Substitutions in a minibinder against phosphopantetheine adenylyltransferase

A phenylalanine on a loop marked one end of the site on the target, phosphopantetheine adenylyltransferase from Campylobacterales. All structures and outcomes here were computed, not measured, and real binding may differ.

Target: MKKVVYSGTFDPMTRGHINIVERALEFFGSITIAVAESKEKKPMFSLQERVELSKISLSHLNNIEVKPFYGLLVEFLKENETKFIIRGLRNGVDFEYERDMHYANKSIFNNIETIYLNSKLGDSFVSSSVVRTILRYGGDVSHLVPKKVFENEIFQKRVLK

Starting binder: SFLREPAEFLLEIADVLLDKGNKKVEPIVTEIFRERAGDGPEAQAVLREALAEVRRRAAARAQ

Computed backbone of the complex, before any changes:
């Protein structure tokens, strides 16, 4: 069974991300969730909070590891002894962009292989940005993230009452 | 146009927010839509239709 990396900011992880991970486990023995430190953005949740919330989001699954990383994804891959990355695709424009990015990454790390999984139709519009916007207005997002994530104290600190 | 599919998704979100009693459904829908579709004339027209529908659904729930 091969190891694979699924990377993102996950601010927070959504049902769309969780579905990708669940389906990827059907092809891979284990998945490392690589939570990126965003240097250019002001995330809603800290890096450690995003790691913890992601662990909770995936707590129903075995063979999952959630780790933070800084710097380049290709260095993270080498440190974790894998060449495989998962990406989710929502449409054909995403596919062309992602294919070009794959070749760019391959110029830096020749052995890298990117595996693409199409988003579930109902999840194509679900994003961390949508979740964050609803939260900023005190809205309930329990239909977009797992109930146990929405009920967690880290998450509840952001829900206006 | 392809702008209507994002608007339909936002109406589904709006329904959940209205059912939960959220009072800021219109600002939420507006911000999410603009982030995805921008603020050009066609996007503004689609957004106006979506918000009108949000108001109708909110009014229906108030009765």
């Amino acid at each position: 069974m091969k190891k694979v990396v699924y990377s993102g900011t996950f601010d927070p992880m959504t049902r769309g991300h969780i579905n990708i991970v669940e389906r990827a486990l059907e092809f891979f023995g284990s998945i490392t969730i690589a939570v990126a430190e965003s240097k250019e953005k002001k995330p809603m949740f800290s890096l450690q909070e995003r790691v913890e919330l992601s662990k909770i989001s995936l707590s129903h699954l075995n063979n999952i590891e959630v780790k933070p990383f800084y710097g380049l994804l290709v260095e993270f891959l080498k440190e974790n002894e894998t060449k495989f990355i998962i990406r989710g695709l929502r449409n054909g424009v995403d596919f062309e962009y992602e294919r070009d990015m794959h070749y760019a990454n391959k110029s830096i790390f020749n052995n890298i292989e990117t595996i693409y999984l199409n988003s579930k139709l109902g999840d194509s519009f679900v994003s961390s940005s949508v979740v964050r916007t609803i939260l900023r207005y005190g809205g309930d997002v329990s239909h977009l993230v797992p109930k146990k994530v929405f009920e967690n104290e880290i998450f509840q600190k952001r829900v206006l009452k | 146009s392809f702008l209507r599919e994002p608007a339909e998704f936002l109406l589904e979100i709006a329904d959940v927010l209205l059912d939960k009693g959220n009072k800021k459904v219109e600002p939420i829908v507006t911000e999410i839509f603009r982030e995805r579709a921008g603020d050009g004339p066609e996007a503004q027209a689609v957004l106006r239709e979506a918000l009108a529908e949000v108001r109708r659904r909110a009014a229906a729930r108030a009765q």

The binder's first helix set Glu5, Pro6 and Phe9 against that phenylalanine, Phe125, while its second helix followed the target from Ser129 to Tyr137. All substitutions were in the 63-residue binder. Below, residues numbered up to 63 are the binder's, and higher numbers are the target's.

F9L with I28T was strongly disfavored by the calculation. Phe9 had rested on target Phe125, Val126 and Val130, and Ile28 on Ile134 and Tyr137. Smaller side chains may have left both hydrophobic patches underfilled, but the variant could not be placed reliably.

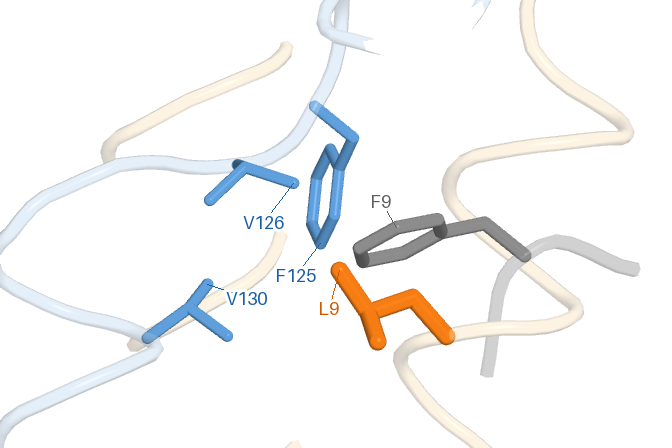
F9L is shown with the old side chain gray, the new one orange, and target Phe125, Val126 and Val130 blue. These views use one predicted model apiece and draw its polar contacts as dashes; the text follows the consensus of the predictions, so the two can differ.

F9I with L17H was predicted to diminish binding. The first helix lost an aromatic ring and took on a more polar residue where Leu17 had met target Gly139. The binder's position was uncertain, leaving the new contacts unknown.

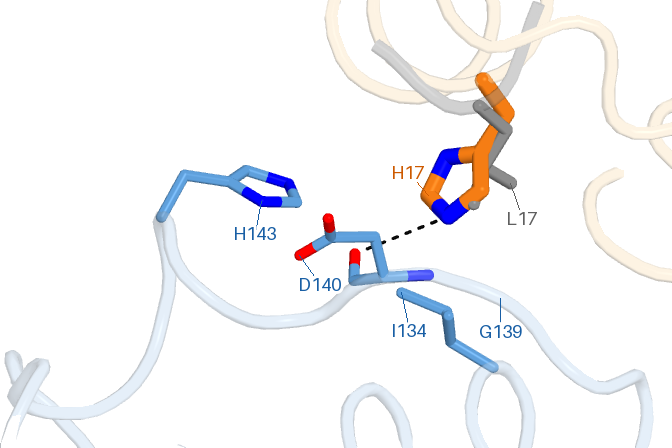
L17H is shown with target Ile134, Gly139, Asp140 and His143.

With P6L and E35Q, the modelled interface improved greatly, and this variant became the incumbent. Leu6 lay against target Phe125 as proline had, and Gln35 kept the hydrogen bond to Ser129. Binder Phe2 reached Phe125 and Ile13 reached Leu144, although Arg36 stopped packing against Phe125. Leucine may cover the ring better and favor a regular helix, but neither substitution was tested alone.

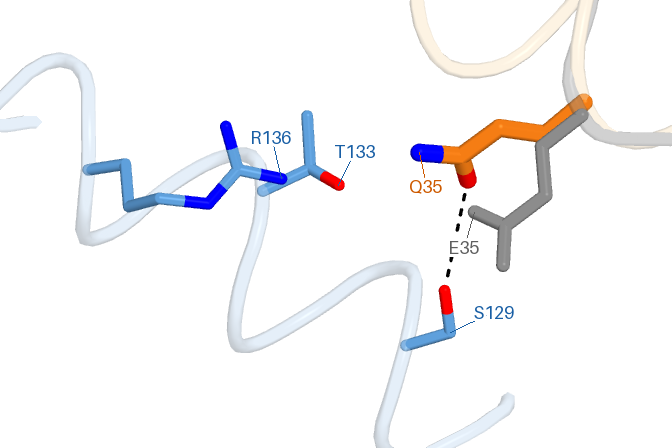
E35Q is shown with target Ser129, Thr133 and Arg136.

F9A with P27S was computed to be highly unfavorable. Ser27 still touched target Tyr137, but Ala9 retained only Phe125, giving up Val126 and Val130. The Ile13 contact with Leu144 and the Arg36 hydrogen bond to the Phe125 backbone also went. A methyl group probably could not fill the space the ring had occupied.

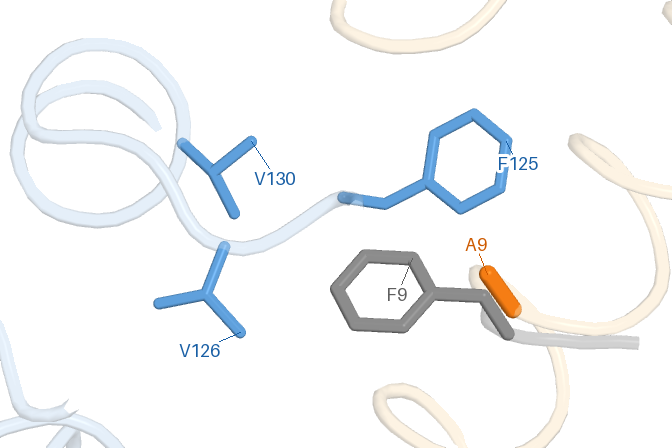
F9A is shown with target Phe125, Val126 and Val130.

F9M with I28L was predicted to destabilize the complex severely. Both positions stayed hydrophobic, yet no dependable arrangement emerged to replace their contacts around target Phe125 and Tyr137. This suggested that shape mattered at one or both positions, beyond hydrophobicity alone.

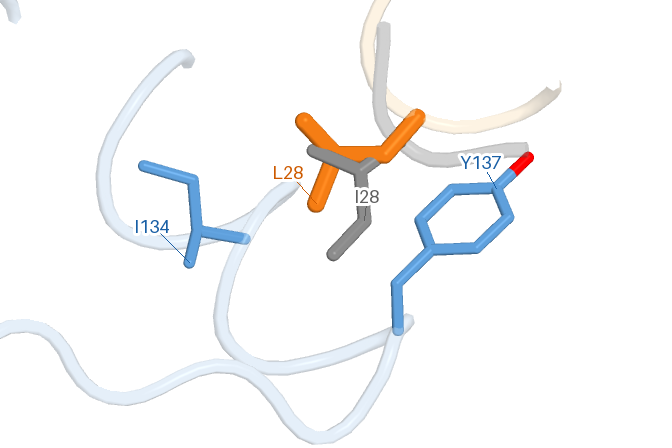
I28L is shown with target Ile134 and Tyr137.

E5D with E31D left predicted binding about the same, and the incumbent was kept. Asp5 remained against target Phe125. Asp31 preserved the salt bridge to Arg136 and the hydrogen bond to Tyr137, while its packing shifted from Thr133 to Tyr137. The shorter acids apparently did much the same job.

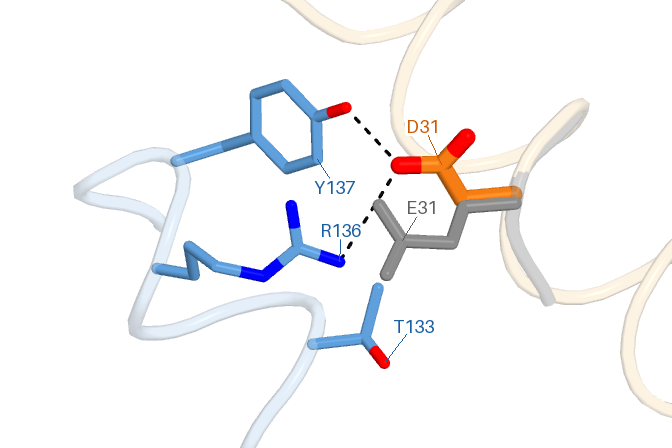
E31D is shown with target Thr133, Arg136 and Tyr137.

The calculation strongly disfavored L6A with K24M. Ala6 still met target Phe125, and Met24, in the binder's loop, still met Tyr137. Elsewhere, Lys20 lost its salt bridge to Asp140, and Arg36 its hydrogen bond to the Phe125 backbone. Thinner coverage of the ring or removal of the loop's charge could have contributed.

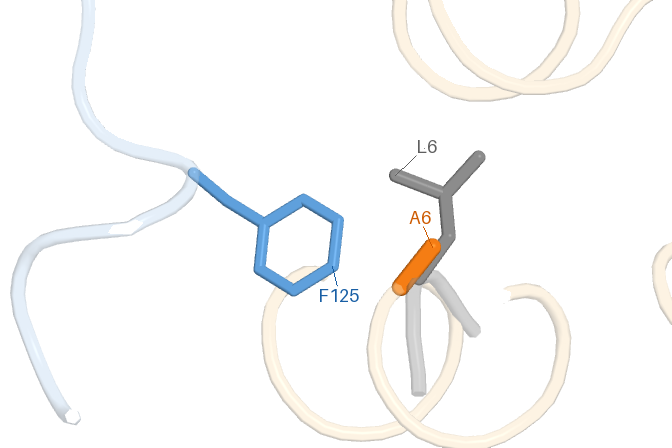
L6A is shown with target Phe125.

With L6D and I13H, the modelled interface deteriorated sharply. Asp6 had no lasting contact with the target, and His13 touched Phe125 where isoleucine had touched Leu144. Binder Phe2 and Glu5 came away from Phe125, and Phe9 from Val126. Polar groups seemed poorly suited to this largely nonpolar surface.

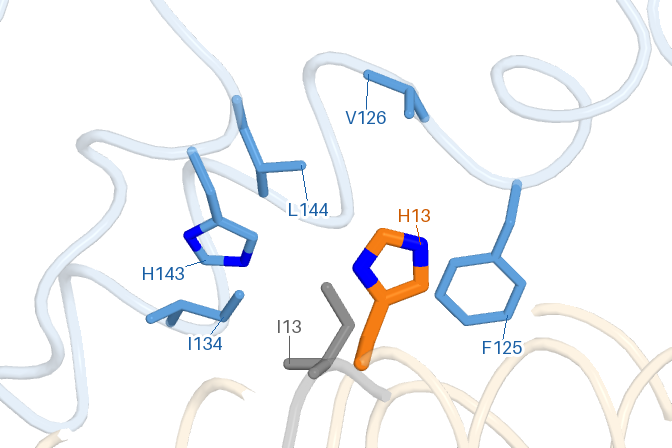
I13H is shown with target Phe125, Val126, Ile134, His143 and Leu144.

L6K with F9M was predicted to diminish binding greatly. The leucine and phenylalanine beside target Phe125 both gave way to flexible chains, one of them charged. That plausibly disrupted the hydrophobic cluster, though the placement was too uncertain to show how.

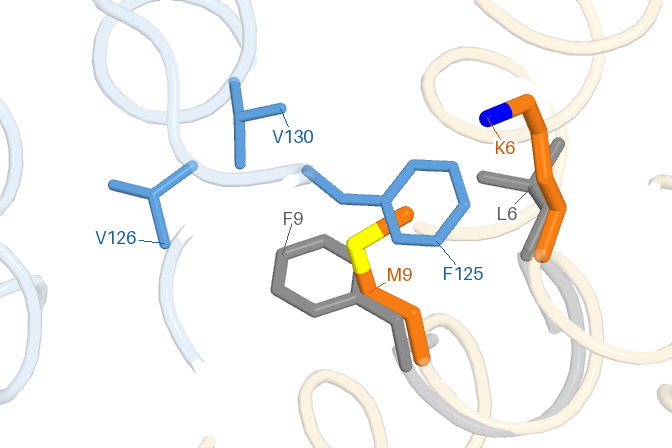
F9M and L6K are laid onto the earlier design's pose, with target Phe125, Val126 and Val130.

F33M with R36Y was predicted to stabilize the complex, and both substitutions were carried forward. Position 33 stayed without a persistent target contact. Tyr36, in the second helix, kept arginine's hydrogen bonds to Ser127 and the Phe125 backbone, added packing against Phe125 and Val130, and removed a positive charge near target Arg90. Binder Ile13 also reached Ile134, and Asn22 bonded to the Gly138 backbone. Less repulsion and fuller packing were plausible reasons, although Met33 may have helped indirectly.

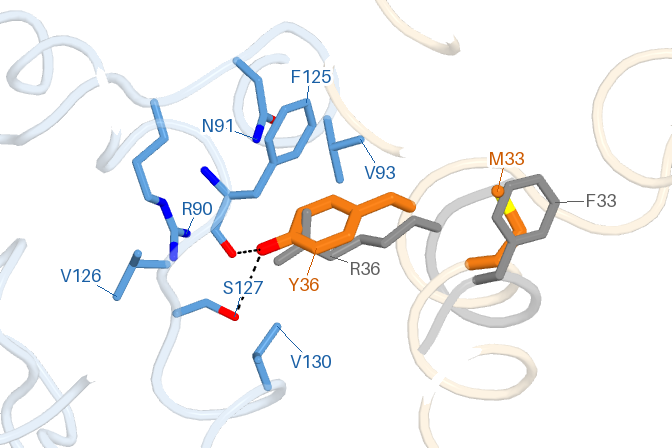
R36Y and F33M are shown with target residues including Arg90, Phe125, Ser127 and Val130.

K20R with E31Y was computed to be very unfavorable against the new incumbent. Arg20 stayed on target Asp140 and formed a salt bridge there. Tyr31 kept only the packing against Thr133, losing the salt bridge to Arg136 and the hydrogen bond to Tyr137, and Gln35 lost a hydrogen bond to Thr133. Removing the acid likely cost more than the new ion pair returned.

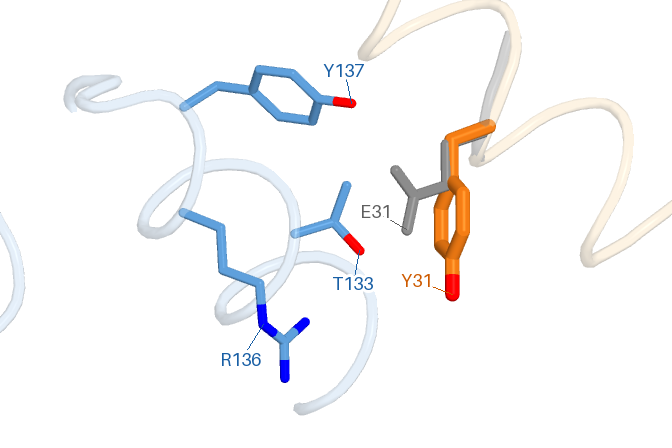
E31Y is shown with target Thr133, Arg136 and Tyr137.

R4E with A58G was roughly neutral in the calculation and was not retained. These positions, in the first and third helices, did not consistently engage the target before or after, which fitted the lack of effect.

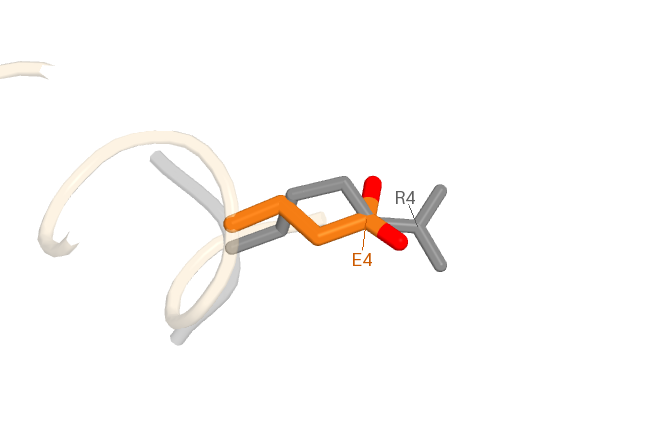
R4E is shown with no target residue near enough to draw.

L6F with L17F was disfavored by the calculation. Phe6 stayed on target Phe125, and Phe17 extended the old Gly139 contact to Ile134 and Tyr137. Despite further gains nearby, Ile13 left Leu144, Val16 left His143, and Tyr36 lost its bond to the Phe125 backbone. The bulkier rings may have shifted the binder out of its earlier fit.

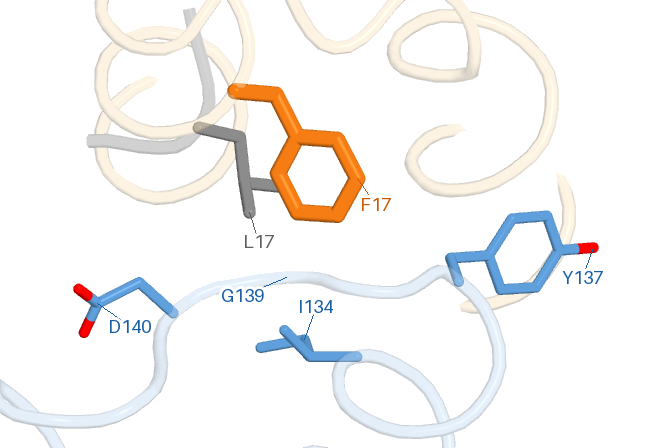
L17F is shown with target Ile134, Tyr137, Gly139 and Asp140.

L6P with Y36Q was predicted to destabilize the complex greatly. Both new residues touched target Phe125, but Gln36 lacked tyrosine's hydrogen bonds and its Val130 contact. Binder Phe2 also left Phe125, and Asn22 lost its bond to Gly138. Restoring proline may have undone the earlier gain in the first helix, though the two effects could not be separated.

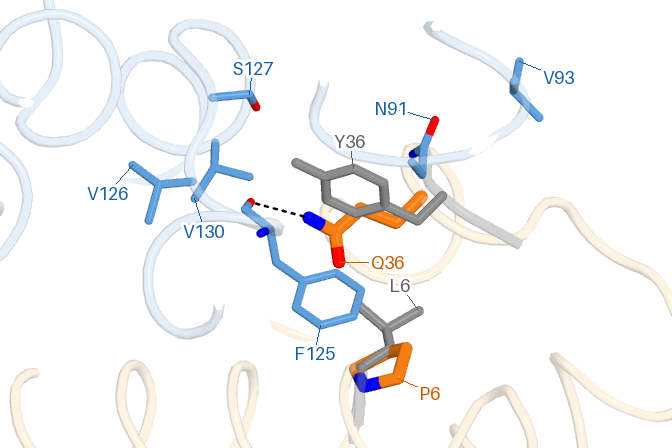
Y36Q and L6P are shown with target residues including Phe125, Ser127 and Val130.

With I13A and L17I, the modelled interface deteriorated badly. Ile13 had nestled among target Ile134, His143 and Leu144, whereas alanine only grazed His143. Position 17 exchanged Gly139 for Ile134, which apparently did not make up for the lost hydrophobic bulk.

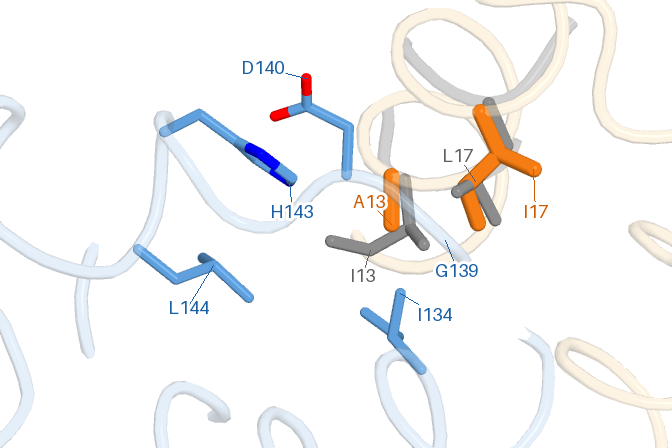
I13A and L17I are shown with target Ile134, Gly139, Asp140, His143 and Leu144.

N22H with Y36D made little difference to predicted binding, so the incumbent stood. His22 kept the hydrogen bond to the target Tyr137 backbone and traded the one to Gly138 for packing against Gly138 and Gly139. Asp36 lost tyrosine's hydrogen bonds and merely brushed Val130. The contacts did not fully explain this tolerance. His22 may have compensated, or an acid may have suited the surroundings of target Arg90.

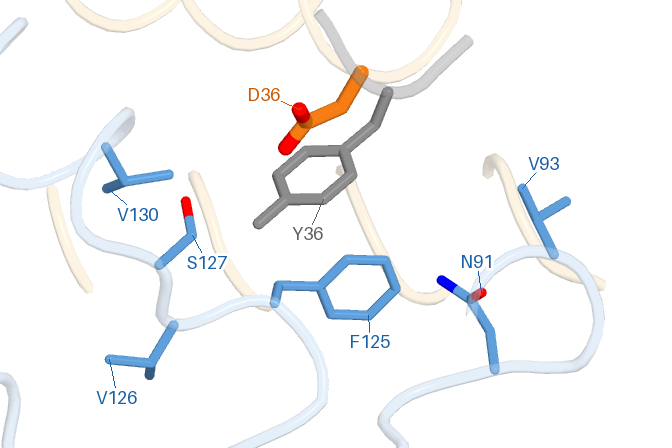
Y36D is shown with target residues including Asn91, Phe125, Ser127 and Val130.

The best design overall carried P6L, F33M, E35Q and R36Y. Together these were predicted to boost binding greatly over the start, with a confidently modelled interface.

Final binder: SFLRELAEFLLEIADVLLDKGNKKVEPIVTEIMRQYAGDGPEAQAVLREALAEVRRRAAARAQ

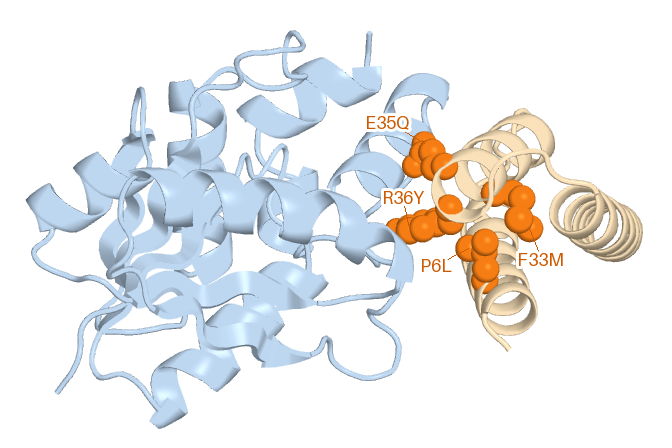
The final complex is shown with the target pale blue, the binder pale orange and side chains that differ from the start as orange spheres.

Because substitutions came in pairs, preferences at single positions remain inferences. The predictions favor a closely fitted hydrophobic face on the binder's first helix: leucine at 6 against target Phe125, phenylalanine at 9 across Phe125, Val126 and Val130, and isoleucine at 13 against Ile134, His143 and Leu144. On the second helix, they favor keeping Ile28 by target Tyr137 and an acid of either length at 31 for Arg136 and Tyr137. Glutamine at 35 and tyrosine at 36 supply further hydrogen bonds, though aspartate at 36 was tolerated alongside His22. The predictions argue against replacing Phe9, putting small or polar residues at 6 or 13, enlarging 6 and 17 together, removing the acid at 31 and, more tentatively, placing a positive charge near target Arg90.